User: The target is a prolyl 4-hydroxylase subunit alpha-1-like protein from Cyprinidae, possibly a single domain: MAATPEDVGTSFYQCNEYQYELEFLEIPQQEDLDGAASGLIRLQEIYKLYPEGITNEISLSADEAYHVGLVAYNEDKFQHAFLWFLYSLNTLTEYSTITEEELLRFLIFSAYYFDDLYEAIYFSKHLLNLGEAMVTFS

The starting minibinder is: MLSKNAQYAMESLAEYGLIPPKGVTVAEAIESIEEFLDEAEDEELDEDLENLAILAKIALEILEEEENA

Predicted starting complex, target first:
């Protein structure tokens, strides 16, 4: 059931409640950043680009790549979302705010929604292995 | 003969001991897992168990698609 993001994905995204206060400061708002991400994704579709083809020109942090992936996800562009979440996962540092666990959940559901069930299972196992460090299943 | 995806799904289910018992159809197993996941939303269940159920659901859906093809 796609409703599983309720415990993880929706909680993170709903933190946008602070955005109301930021509008008073005339600094970049979430919607401006979403617009830039949507434009980038549209360019990818036109030019058949992978994230790596774009990041050769512009370096993105794991958090920035996660944001682009999230915009694609919310636009139902699940193949693009998957590729950006994968880029984010491979770019993670100790300074990133997005976690490996959250990225894995988005990778699983992105793959599921664009019918790459092999990748969905692959990343499901990866997520279970993260939990296995705390609990033994074998 | 199972497809590549179906073989991977079956192997993954076997790896975690999630092959449906004899007498339980793939569709029945999926329904049971969906009920468990609905309870997890309300009950604050173990994340590891929830993640396991998600894997099982995805793998069983692959097998269900193979059966219906």
């Amino acid at each position: 059931m796609a409703a599983t993001p309720e415990d993880v994905g929706t909680s993170f995204y709903q933190c946008n409640e602070y955005q109301y206060e930021l509008e008073f400061l005339e600094i970049p708002q979430q919607e401006d950043l979403d617009g830039a991400a949507s434009g980038l994704i549209r360019l990818q579709e036109i030019y058949k680009l992978y994230p790596e083809g774009i990041t050769n020109e512009i370096s993105l942090s794991a958090d920035e790549a996660y944001h682009v992936g999230l915009v694609a996800y919310n636009e139902d562009k699940f193949q693009h979302a998957f590729l950006w979440f994968l880029y984010s996962l491979n770019t993670l540092t100790e300074y990133s705010t997005i976690t490996e666990e959250e990225l894995l959940r988005f990778l699983i559901f992105s793959a599921y929604y664009f019918d790459d069930l092999y990748e969905a299972i692959y990343f499901s196992k990866h997520l279970l292995n993260l939990g296995e460090a705390m609990v033994t299943f074998s | 003969m199972l497809s590549k995806n179906a073989q991977y799904a079956m192997e993954s289910l076997a790896e975690y001991g999630l092959i449906p018992p004899k007498g339980v159809t793939v569709a029945e197993a999926i329904e049971s897992i969906e009920e468990f996941l609905d309870e997890a939303e309300d009950e604050e269940l173990d994340e590891d168990l929830e993640n396991l159920a998600i894997l099982a659901k995805i793998a069983l859906e692959i097998l269900e698609e193979e059966e219906n093809a």

Where is the site?

Advisor: It is a largely helical surface of the target, from about Glu101 to Val135, mixing hydrophobic and charged side chains. The starting binder has no reliable placement on it. All structures and outcomes here are computed, and none has been checked by experiment.

User: Round 1 makes Y16E in binder helix 1 and I54L in helix 3, where neither old residue has known contacts. Does the predicted grip weaken or strengthen?

Advisor: It strengthens greatly, and this becomes the working design. Binder Glu16 rests against target Leu128, and Leu54 against target Ile108 and Phe109. Leucine branches farther from the backbone than isoleucine and may fit that hydrophobic patch better, but this round cannot separate the mutations.

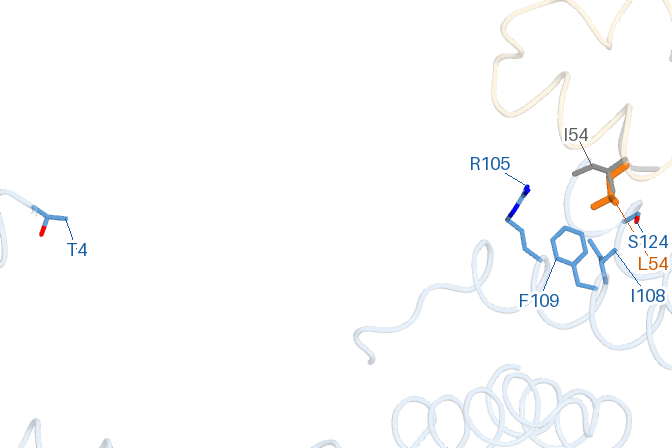
I54L near target Arg105, Ile108, Phe109 and Ser124, with the old side chain gray, the new one orange and target residues blue. Here and below, any dashes link polar atoms that lie close in one sampled model; the text follows the consensus of the predictions, so the two can differ.

User: Round 2 is E15I. Binder Glu15, in helix 1, forms a salt bridge with target Lys125. Is it true that this would impair recognition?

Advisor: True, predicted recognition suffers badly, so Glu15 stays. Isoleucine only grazes the lysine and cannot pair with its charge, which probably explains the loss.

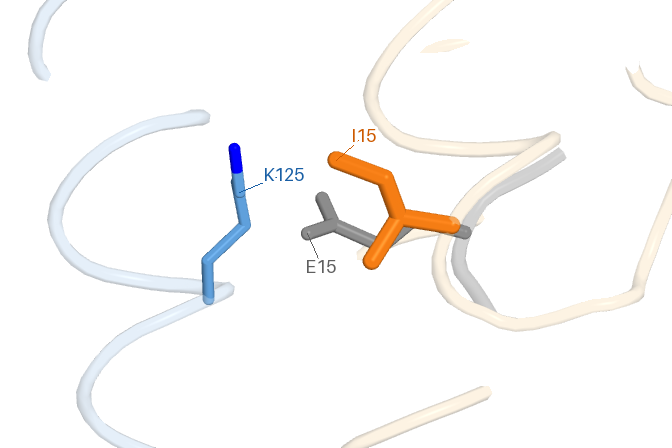
E15I beside target Lys125.

User: Round 3 combines Y8R and E50L. Binder Tyr8, in helix 1, lies against target Tyr118, Ile121 and Tyr122, while Glu50, in helix 3, brushes target Arg105. Does the modelled complex tighten or loosen?

Advisor: It loosens sharply, and both are dropped. The binder no longer has a dependable pose. Replacing an aromatic ring with a charge on that hydrophobic surface is a plausible cause, though E50L may contribute.

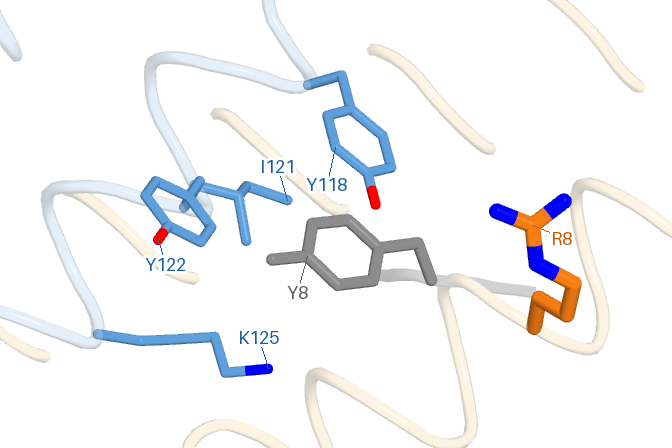
Y8R laid onto the earlier pose, with target Tyr118, Ile121, Tyr122 and Lys125.

User: Round 4 makes N51M and L55M in helix 3. Binder Asn51 hydrogen-bonds to target Arg105 and touches Leu127 and Leu128. Binder Leu55 contacts target Ile121, Ser124 and Leu128. What affinity change is expected?

Advisor: A large decrease, so neither is kept. The binder shifts, putting Met51 on target Ile108 and Phe109, and Met55 on target Ile108, Tyr112 and Ala120. Binder Asp48 gains a salt bridge to target Arg105, but binder Leu52 and Leu54 lose hydrophobic contacts. The longer side chains may not fit the original alignment.

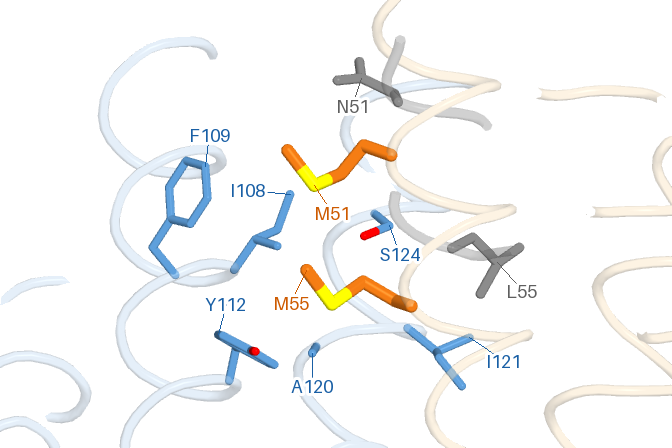
L55M and N51M, with the old binder laid onto the new pose, near target Ile108, Phe109, Tyr112 and Ala120.

User: Round 5 changes that same Leu55 alone, with L55I. Does predicted binding rise?

Advisor: No, it falls, and leucine stays. Ile55 touches target Ser124, Lys125 and Leu128 but misses Ile121. Binder Tyr8 gains a hydrogen bond to target Lys125, while binder Leu52 leaves target Leu128. The isomers are equal in size, so shape seems to matter here.

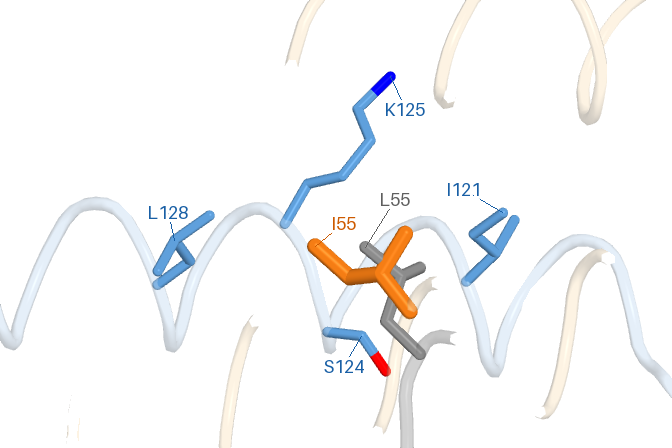
L55I among target Ile121, Ser124, Lys125 and Leu128.

User: Round 6 is E47L. Binder Glu47, in helix 3, sits near the like charge of target Glu101. Is the modelled grip weaker or stronger?

Advisor: Much weaker, with no trustworthy pose, so Glu47 is retained. Removing a repulsion might be expected to help, and this contact does not explain the result.

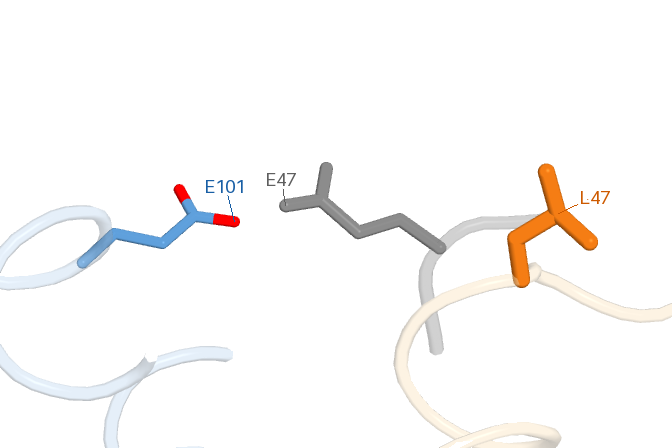
E47L laid onto the earlier pose, near target Glu101.

User: Round 7 pairs E16R with I62V. Binder Glu16 touches target Leu128, and Ile62, in helix 3, covers target Leu117 and Ile121. Would recognition be impaired?

Advisor: Yes, severely in the prediction, and both are discarded. The binder's placement becomes uncertain. Valine may be too short for that hydrophobic pair, but the charge reversal could also be responsible.

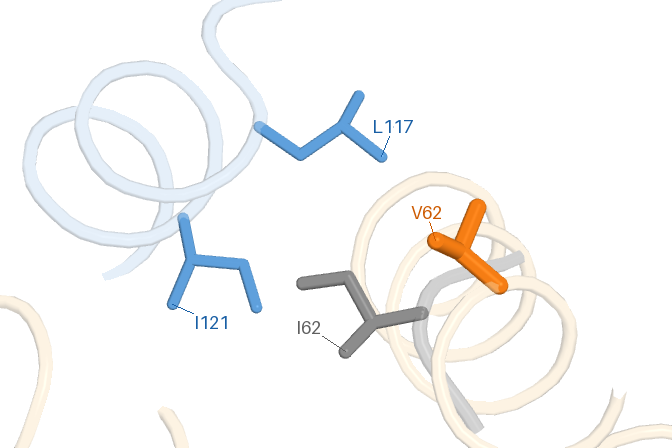
I62V laid onto the earlier pose, with target Leu117 and Ile121.

User: Round 8 is E61R, in helix 3. Binder Glu61 hydrogen-bonds to target Tyr112, leans on Tyr112 and Leu117, and lies near Asp115. In the model, is the complex tighter or looser?

Advisor: Tighter, and E61R joins the working design. Arg61 keeps that packing, hydrogen-bonds to the backbone of target Tyr112 and forms a salt bridge with target Asp115. Binder Ile58 also gains contact with target Tyr112. Turning repulsion into attraction is the likely benefit.

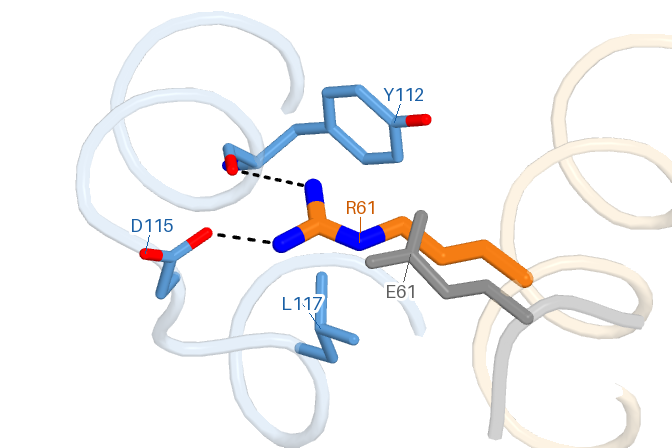
E61R with target Tyr112, Asp115 and Leu117.

User: Round 9 makes E16Y and E31R. Binder Glu16 rests on target Leu128, near the like charge of Glu132. Binder Glu31, in helix 2, has no lasting target contact. What is expected for affinity?

Advisor: A steep decrease, so neither carries forward. No reliable pose emerges, and this pair alone cannot show which mutation is responsible.

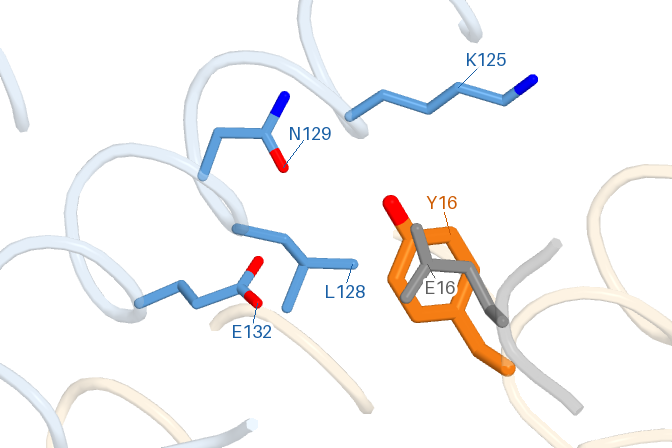
E16Y with target Lys125, Leu128, Asn129 and Glu132.

User: Round 10 makes D48E and L52I in helix 3. Binder Asp48 skims target Leu128, Gly131 and Val135, and Leu52 sits against target Leu128. Does computed binding go up?

Advisor: No, it drops heavily, and both are set aside. The model cannot place the binder with confidence. A longer acid or altered branching might disturb the fit around target Leu128, but the effects are not separated.

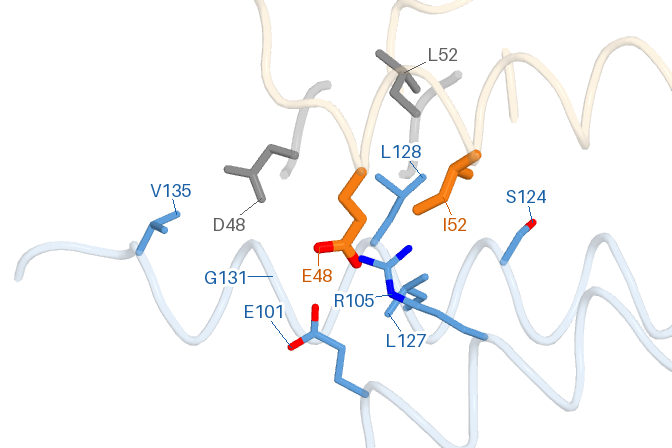
L52I and D48E laid onto the earlier pose, near target Arg105, Leu127, Leu128, Gly131 and Val135.

User: Round 11 tries E16Y alone, again replacing the glutamate beside target Leu128 and Glu132. Does the predicted grip weaken or strengthen?

Advisor: Neither, it is essentially unchanged, and the working design keeps Glu16. Tyr16 contacts target Lys125 and Leu128 and hydrogen-bonds to Asn129, without a net benefit. This points to E31R as the problem in round 9, alone or in combination, though interface contacts do not say why.

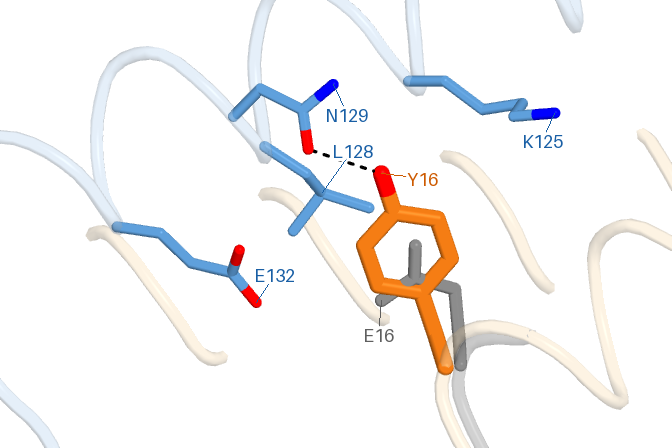
E16Y beside target Lys125, Leu128, Asn129 and Glu132.

User: Round 12 makes Y8T and L55Y. Binder Tyr8 covers target Tyr118, Ile121 and Tyr122, and Leu55 meets target Ile121, Ser124 and Leu128. True or false: recognition would suffer?

Advisor: True, it is predicted to suffer greatly, so both are rejected. Thr8 makes no steady contact, while Tyr55 keeps leucine's partners and adds target Lys125. Binder Phe36 reaches target Phe137, but binder Lys4 loses target Tyr118 and binder Ser12 loses target Lys125. Helix 1 seems to lose its hold, perhaps from the missing ring, the added bulk at 55, or both.

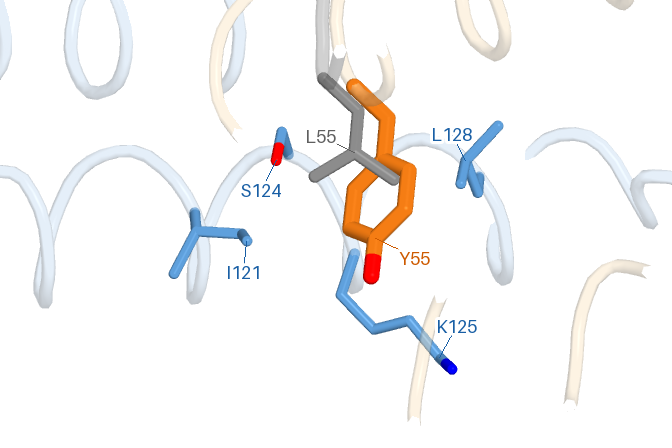
L55Y among target Ile121, Ser124, Lys125 and Leu128.

User: Round 13 is I58V. Binder Ile58, in helix 3, nestles against target Tyr112, Ala120 and Ile121. Does the modelled complex tighten or loosen?

Advisor: It loosens greatly, so Ile58 stays. The variant has no dependable pose. Valine is just one carbon smaller, which suggests this hollow needs to be filled closely.

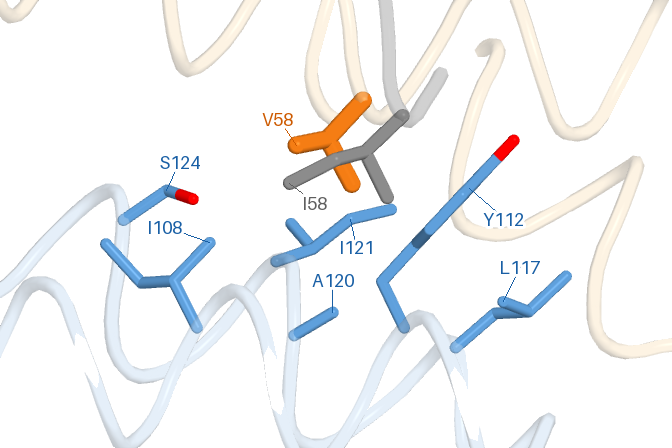
I58V surrounded by target Ile108, Tyr112, Leu117, Ala120, Ile121 and Ser124.

User: Round 14 is L54I, restoring the starting residue where binder Leu54 contacts target Ile108 and Phe109. How is affinity expected to change?

Advisor: It decreases sharply, and leucine is kept. The binder's position becomes uncertain again. Since restoring Tyr16 made little difference, I54L probably supplied most of the gain in round 1, perhaps through leucine's shape and greater preference for helices.

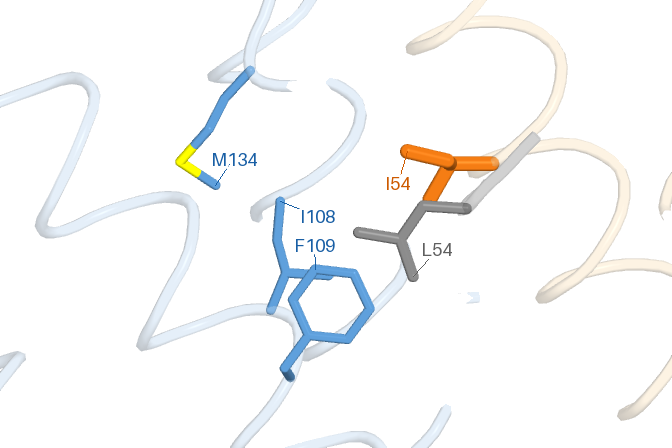
L54I near target Ile108, Phe109 and Met134.

User: Round 15 is D48H. Binder Asp48 has only light contact with target Leu128, Gly131 and Val135. Does predicted binding rise?

Advisor: No, it falls a long way, so Asp48 remains. His48 just grazes target Leu128, and the pose shifts. Binder Lys4, Tyr8 and Ser12 lose their respective links to target Tyr118, Tyr122 and Lys125. A larger side chain may fit poorly here, which would also be consistent with round 10.

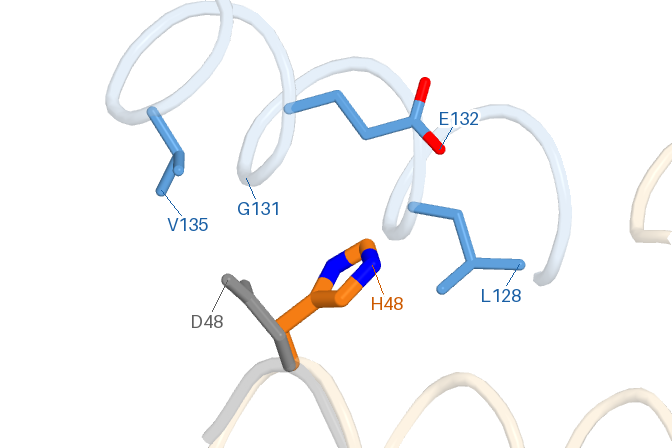
D48H near target Leu128, Gly131, Glu132 and Val135.

User: Round 16 makes E47I and E65D in helix 3. Binder Glu47, still near target Glu101, forms a salt bridge with target Arg105 in the current working design. Binder Glu65 brushes target Leu117. What happens to the computed grip?

Advisor: It weakens greatly, and neither is adopted. No reliable placement remains. Losing the salt bridge may contribute, though E47L was also harmful before that bridge appeared, and E65D is untested alone.

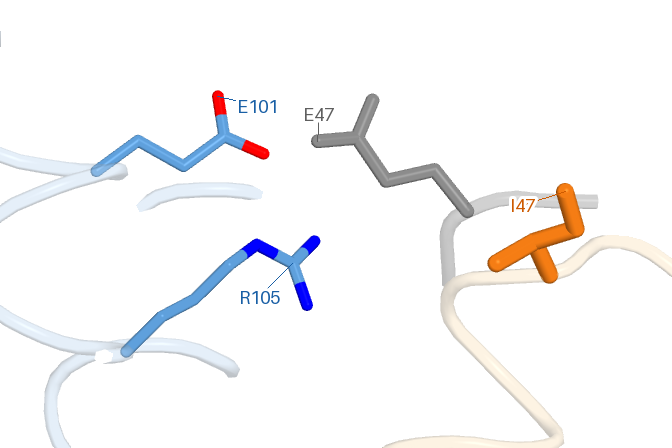
E47I laid onto the earlier pose, with target Glu101 and Arg105.

User: Round 17 pairs E47I with R61N. Binder Glu47 bridges to target Arg105. Binder Arg61 bridges to target Asp115, hydrogen-bonds to the Tyr112 backbone and lies along Tyr112 and Leu117. Would this impair recognition?

Advisor: Yes, predicted recognition is badly impaired, and both are dropped. The pose is again unresolved. Neither replacement can form a salt bridge, so both ends of the helix 3 interface probably lose support, in unknown proportions.

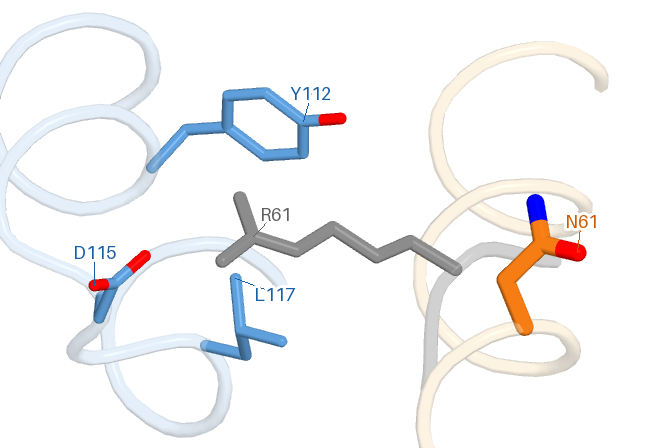
R61N laid onto the earlier pose, with target Tyr112, Asp115 and Leu117.

User: Which design is best overall?

Advisor: The round 8 design, carrying Y16E, I54L and E61R. Its interface is confidently modelled, and it is predicted to bind far better than the start: MLSKNAQYAMESLAEEGLIPPKGVTVAEAIESIEEFLDEAEDEELDEDLENLALLAKIALRILEEEENA

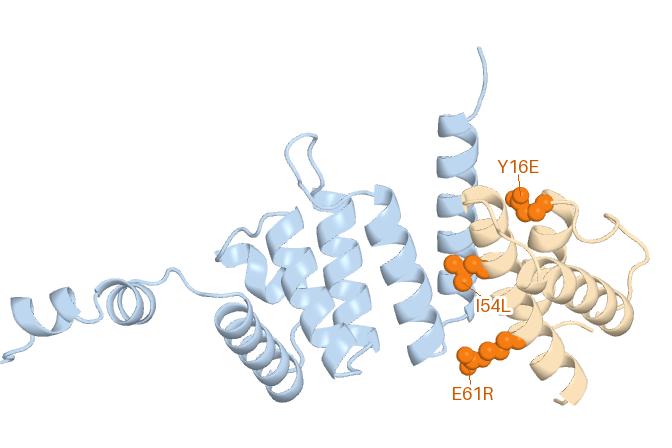
The whole final complex, with the target pale blue, the binder pale orange and side chains that differ from the start as orange spheres.

User: What does this target want from a binder?

Advisor: The predictions favor a closely fitted hydrophobic stripe on binder helix 3. Leu54 meets target Ile108 and Phe109, Leu55 meets target Ile121, Ser124 and Leu128, and Ile58 fills the space by target Tyr112 and Ala120. Binder Leu52 and Ile62 extend the stripe, though neither was changed alone.

Polar residues flank it. The models favor arginine at binder position 61, facing target Asp115, and glutamate at 47, near target Arg105, which binder Asn51 also hydrogen-bonds. On helix 1, they favor Glu15 opposite target Lys125 and, less certainly, aromatic Tyr8 against target Tyr118, Ile121 and Tyr122. Binder position 16 accepts glutamate or tyrosine.

The predictions argue against swapping leucine for isoleucine at binder positions 54 or 55, shortening Ile58, enlarging Asp48, or making Glu15 or Glu47 hydrophobic.